The target is the 1,3-beta-glucan synthase regulator from Neisseria.

Target sequence: MVKLLKLGKSEEEIKDLENREGKLNKKTIKRYLFLDAHKTASSDDILKFENHYNVSLPDEYKEFLKKNNGGMPNDSCFLDDRVLNFFFGLFNNPRLEESIEWHLNIFDDRYPSSMLPIASAGGGDLILIGIKDEYQSKIFYWSHDFEAEESGSQYFENIEFISNNLKEFLSMLSSED

Starting binder sequence: MTAAERFKAVFLDLMAWVDEYGRGNVARYRRYLRALKAIRPDLTYDEVPEVLLSVPRKYQGDFASVLEQIRWM

All structures and changes in binding described here come from computation, not measurement.

## Mutant 1: Leu67→Pro

Leu67→Pro is predicted to be strongly unfavorable for binding. In the starting design, Leu67 sits in the binder's fourth helix and packs against the target's Trp102, whereas the mutant has no reliable bound pose. Proline lacks leucine's reach and a backbone NH, so it probably both loses that packing and distorts the helix. The starting design remains the running best.

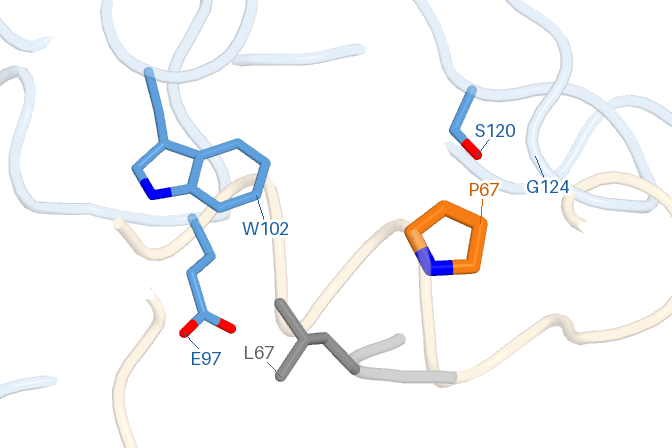
Leu67→Pro overlaid on the starting pose near target Glu97 and Trp102, with the old side chain gray, the new one orange and target residues blue. Throughout, dashed lines are the polar contacts of just the one model drawn; only those that persist from model to model count as bonds in the text.

## Mutant 2: Tyr45→Phe, Val48→Ile

The model says Tyr45→Phe with Val48→Ile greatly weakens the interface. Both lie in the binder's third helix, where Tyr45 rests against target Arg95 and Val48 grazes target Glu97 and Trp102. Removing a hydroxyl and adding a methyl group look like mild changes, yet the mutant cannot be placed confidently, and the contacts do not explain why. Neither mutation is kept.

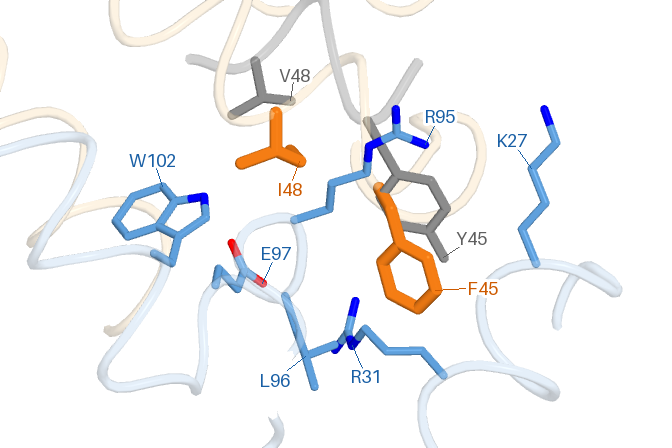
Tyr45→Phe and Val48→Ile near target Arg95, Glu97 and Trp102.

## Mutant 3: Leu67→Met, Arg71→Gln

Per the model, Leu67→Met with Arg71→Gln probably lowers affinity sharply, and no dependable pose emerges. Methionine replaces the branched side chain on target Trp102 with a more flexible one. Neutral glutamine cannot reproduce the salt bridges from binder Arg71 to target Glu97 and Glu98. Either change could be responsible, and both are dropped.

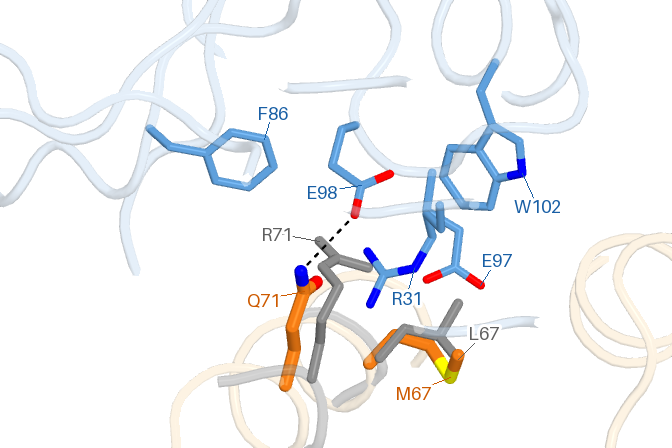
Leu67→Met and Arg71→Gln near target Glu97, Glu98 and Trp102.

## Mutant 4: Pro41→Gly, Tyr45→Asp

For Pro41→Gly with Tyr45→Asp, the predicted effect on binding is favorable. Pro41, in the binder's second helix, only brushes target Asn25 and Lys27, and glycine makes no lasting contact. Asp45 trades tyrosine's packing on target Arg95 for salt bridges to target Lys27 and Arg31. An acid plausibly suits this basic patch, although glycine may also help by changing the backbone. This mutant becomes the running best.

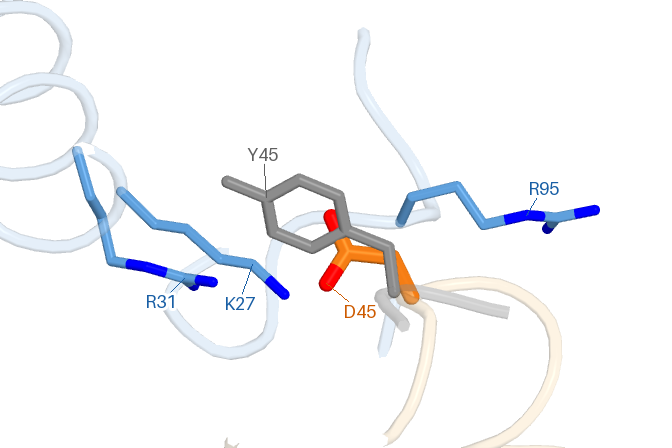
Tyr45→Asp near target Lys27, Arg31 and Arg95.

## Mutant 5: Gly24→Asp, Gly61→Lys

With Gly24→Asp and Gly61→Lys, the binder is expected to bind less avidly. Binder loop position 24 stays clear of the target. In the fourth helix, Lys61 reaches target Phe107, Gly124, Leu126, Trp142 and His144, a surface glycine hardly engages, while binder Arg71 loses its salt bridge to target Glu97. The cost could come from that loss, from placing a charge among hydrophobic groups, or from removing a flexible loop glycine. Both mutations are discarded.

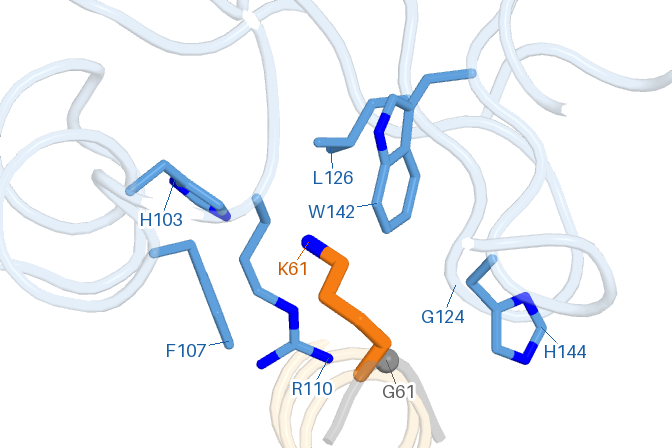
Gly61→Lys near target Phe107, Leu126, Trp142 and His144.

## Mutant 6: Leu67→Phe

If the binder takes on Leu67→Phe, its predicted engagement with the target is severely impaired. Leucine's packing on target Trp102 gives way to an uncertain pose. Phenylalanine is also hydrophobic, so the result suggests that shape matters here and that a rigid ring fits poorly. Leu67 stays.

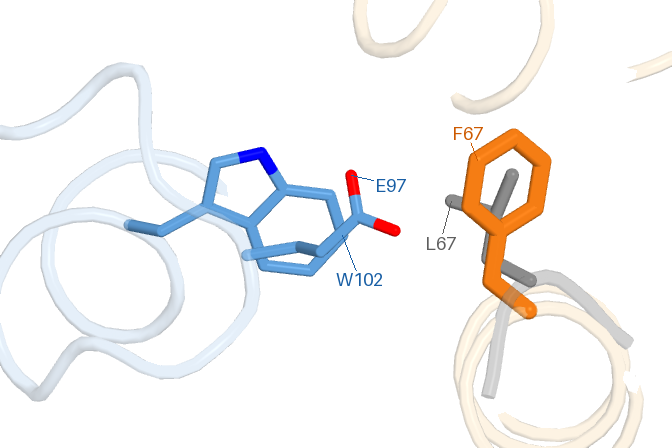
Leu67→Phe near target Glu97 and Trp102.

## Mutant 7: Ala64→Leu, Arg71→Asn

Ala64→Leu with Arg71→Asn is computed to be unfavorable. Leu64, in the fourth helix, extends alanine's contact with target Trp102 to Phe107 and Gly124. Asn71 gives up the salt bridges to target Glu97 and Glu98, instead hydrogen bonding to Glu97 and, through its backbone, to target Arg31. Elsewhere, binder Asp45 loses its salt bridge to Arg31, and binder Leu52 leaves target Ile106. The bulkier leucine may shift the binder, though the pair cannot be separated. The running best is unchanged.

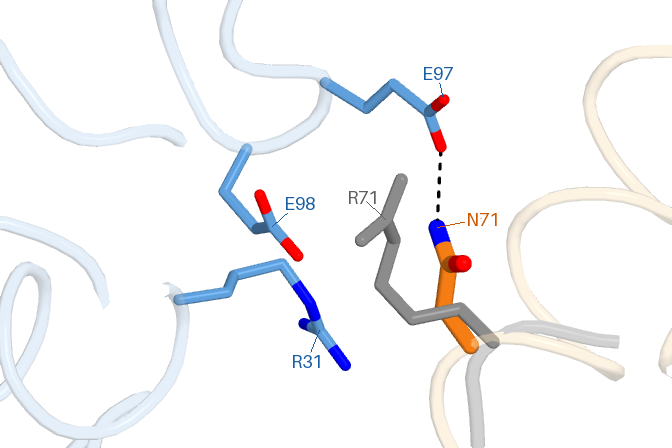
Arg71→Asn near target Arg31, Glu97 and Glu98.

## Mutant 8: Val48→Ile, Trp72→Arg

The model says Val48→Ile with Trp72→Arg weakens the interface substantially. Ile48, like valine, only skims target Glu97 and Trp102. Near the binder's C terminus, Trp72 packs on target Met72 and Phe86, which arginine scarcely reaches. Losing a broad ring from this hydrophobic patch is a likely cause, but Ile48 also appears in mutant 2 and may contribute. Neither is carried forward.

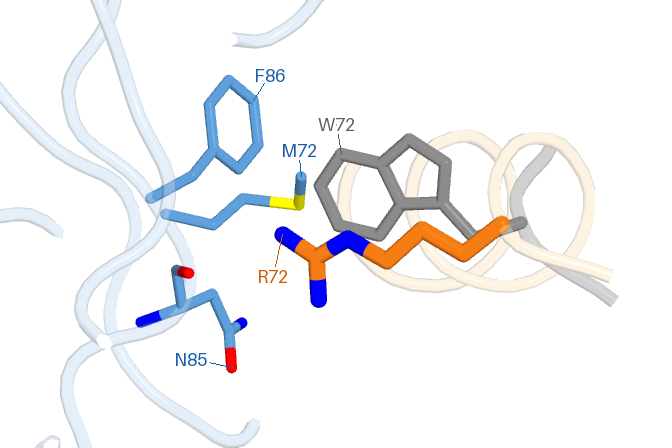
Trp72→Arg near target Met72, Asn85 and Phe86.

## Mutant 9: Ser65→Tyr

Per the model, Ser65→Tyr probably boosts affinity. Ser65, in the fourth helix, makes only glancing contact with target Gly123 and Gly124, whereas tyrosine packs on Gly123. Glycine leaves the target's backbone exposed, which likely gives a flat ring a surface to lie on. As the only mutation, Tyr65 accounts for the gain, and it joins the running best.

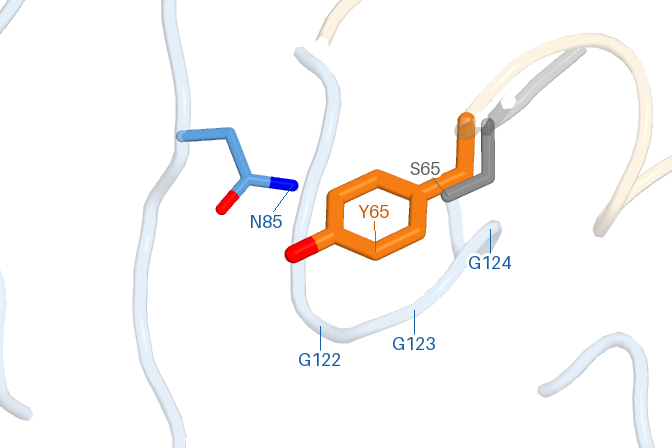
Ser65→Tyr near target Gly122, Gly123 and Gly124.

## Mutant 10: Gly61→Ser, Glu68→Trp

The computed effect of Gly61→Ser with Glu68→Trp is roughly neutral for binding. Ser61 adds packing on target Phe107, Trp142 and His144, and hydrogen bonds to the backbone of target Gly124. Trp68, further along the same helix, keeps glutamate's packing on target Asn85 and Phe86 but loses its hydrogen bonds to Asn85 and Ser120. Gain and loss may cancel, or both may be small. The running best stands.

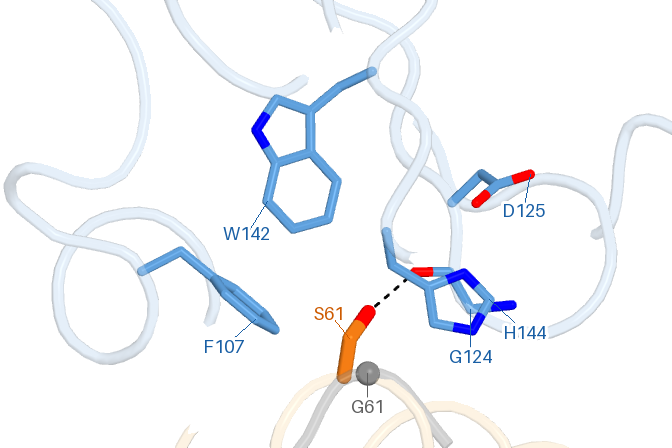
Gly61→Ser near target Phe107, Gly124, Trp142 and His144.

## Mutant 11: Arg40→Lys, Asp45→Leu

With Arg40→Lys and Asp45→Leu, the model suggests the binder may well bind less avidly. Lys40, in the second helix, keeps arginine's salt bridge to target Glu97 and no longer sits near the like charge of target Arg31. Leu45 exchanges aspartate's salt bridge to Arg31 for packing on target Arg95, and binder Arg71 loses its pairing with Glu97. Poorer charge matching is a plausible explanation. Both mutations are set aside.

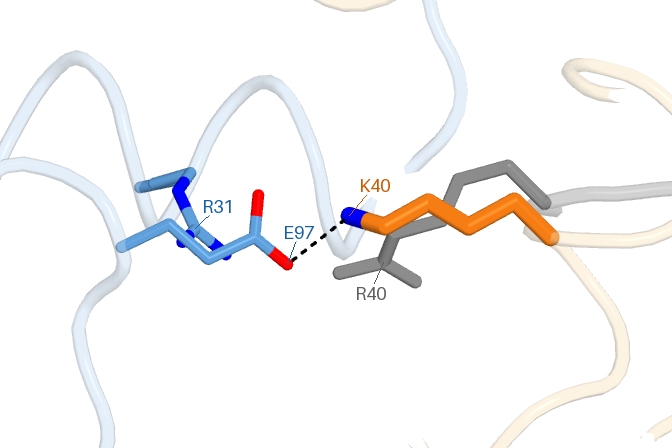
Arg40→Lys near target Arg31 and Glu97.

## Mutant 12: Leu67→Glu, Glu68→Gln

If the binder takes on Leu67→Glu and Glu68→Gln, its modelled engagement is impaired. Glu67 loses leucine's packing on target Trp102 and puts a negative charge against target Glu97. Gln68 still touches target Phe86 but drops the hydrogen bonds to Asn85 and Ser120. Mutant 10 loses those bonds without a net penalty, which hints, without proof, that Glu67 is the costlier change. Neither is retained.

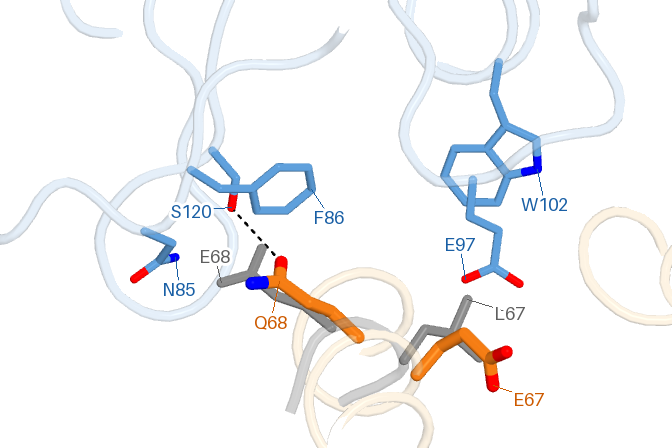
Leu67→Glu and Glu68→Gln near target Asn85, Phe86, Glu97, Trp102 and Ser120.

## Mutant 13: Gly61→Arg, Arg71→Asn

Gly61→Arg with Arg71→Asn is predicted to be favorable. Arg61 covers the same target residues as Lys61 in mutant 5, from Phe107 to His144, and adds a hydrogen bond to the Gly124 backbone. Its flat guanidinium group may suit these aromatic neighbors. Asn71 again replaces salt bridges with hydrogen bonds to target Glu97 and Arg31, removing a positive charge beside the latter.

Elsewhere, binder Leu52 gains target Phe107, and binder Arg57 bonds to the backbone of target Ala148 and Glu149, while binder Asp62 loses its hydrogen bond to target His144. Since Asn71 also occurs in mutant 7, Arg61 is a tempting explanation, but neither mutation is tested alone. Both enter the running best.

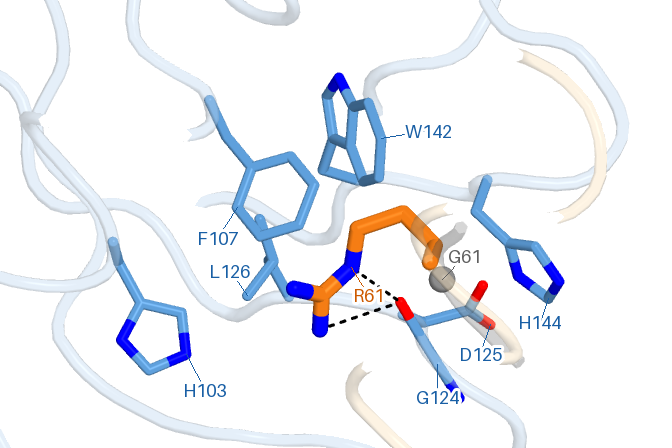
Gly61→Arg near target Phe107, Gly124, Leu126, Trp142 and His144.

## Mutant 14: Arg40→His, Asn71→Arg

The model says Arg40→His with Asn71→Arg weakens the interface. Histidine, shorter and mostly neutral, loses the salt bridge to target Glu97 and makes only faint contact. Arg71 forms its own salt bridge to Glu97, but gives up asparagine's hydrogen bonds and brings positive charge back beside target Arg31. Either change could explain the decline, and the running best keeps Arg40 and Asn71.

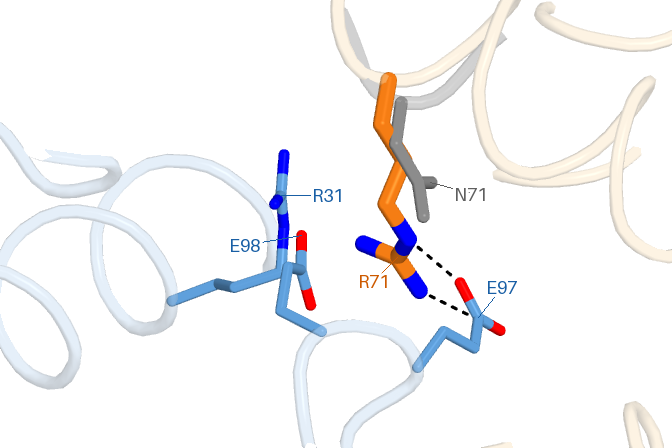
Asn71→Arg near target Arg31, Glu97 and Glu98.

## Mutant 15: Arg40→Glu, Leu67→Ala

Per the model, Arg40→Glu with Leu67→Ala probably lowers affinity. Glu40 switches salt-bridge partners from target Glu97 to target Lys27. Ala67 loses leucine's packing on target Trp102 and hardly reaches Glu97, and binder Pro49 comes away from target Ile106. The new charge pair apparently cannot make up for these losses, and both mutations are dropped.

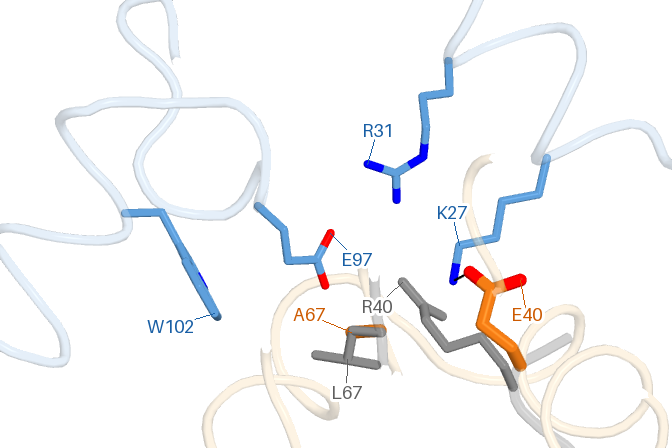
Arg40→Glu and Leu67→Ala near target Lys27, Arg31, Glu97 and Trp102.

## The final design

The overall best is mutant 13, carrying Pro41→Gly, Tyr45→Asp, Gly61→Arg, Ser65→Tyr and Arg71→Asn. It is predicted to bind far better than the starting design, with a confidently modelled interface.

Final binder sequence: MTAAERFKAVFLDLMAWVDEYGRGNVARYRRYLRALKAIRGDLTDDEVPEVLLSVPRKYQRDFAYVLEQINWM

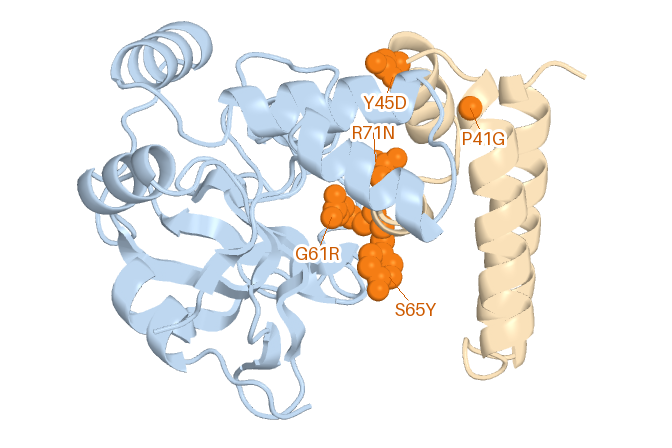
The final complex, with the target pale blue, the binder pale orange and side chains that differ from the start as orange spheres.

## What the target wants

The predictions favor a binder whose fourth helix carries most of the interface. Binder Leu52, Ala64 and Leu67 form a hydrophobic core on target Trp102, and every mutant that replaces Leu67 fares worse. Binder Trp72 covers the patch at target Met72, and a flat ring at position 65 suits target Gly123. Arginine at 61, paired with neutral asparagine at 71, is favored for reaching target Phe107 and Trp142.

Around this core, the favored design pairs binder Arg40, Asp46 and Arg57 with target Glu97, Arg95 and Glu147 respectively. Binder Gln60 and Glu68 hydrogen bond to target Arg110 and Ser120. Aspartate is favored at 45, alongside Gly41, although in the final model it packs on Arg95 without its earlier salt bridges.

The predictions argue most directly against proline or phenylalanine at 67. Paired mutations also counsel against other replacements there, extra bulk at 48 or 64, and removing Arg40 or Trp72. Added contact alone does not guarantee better predicted binding.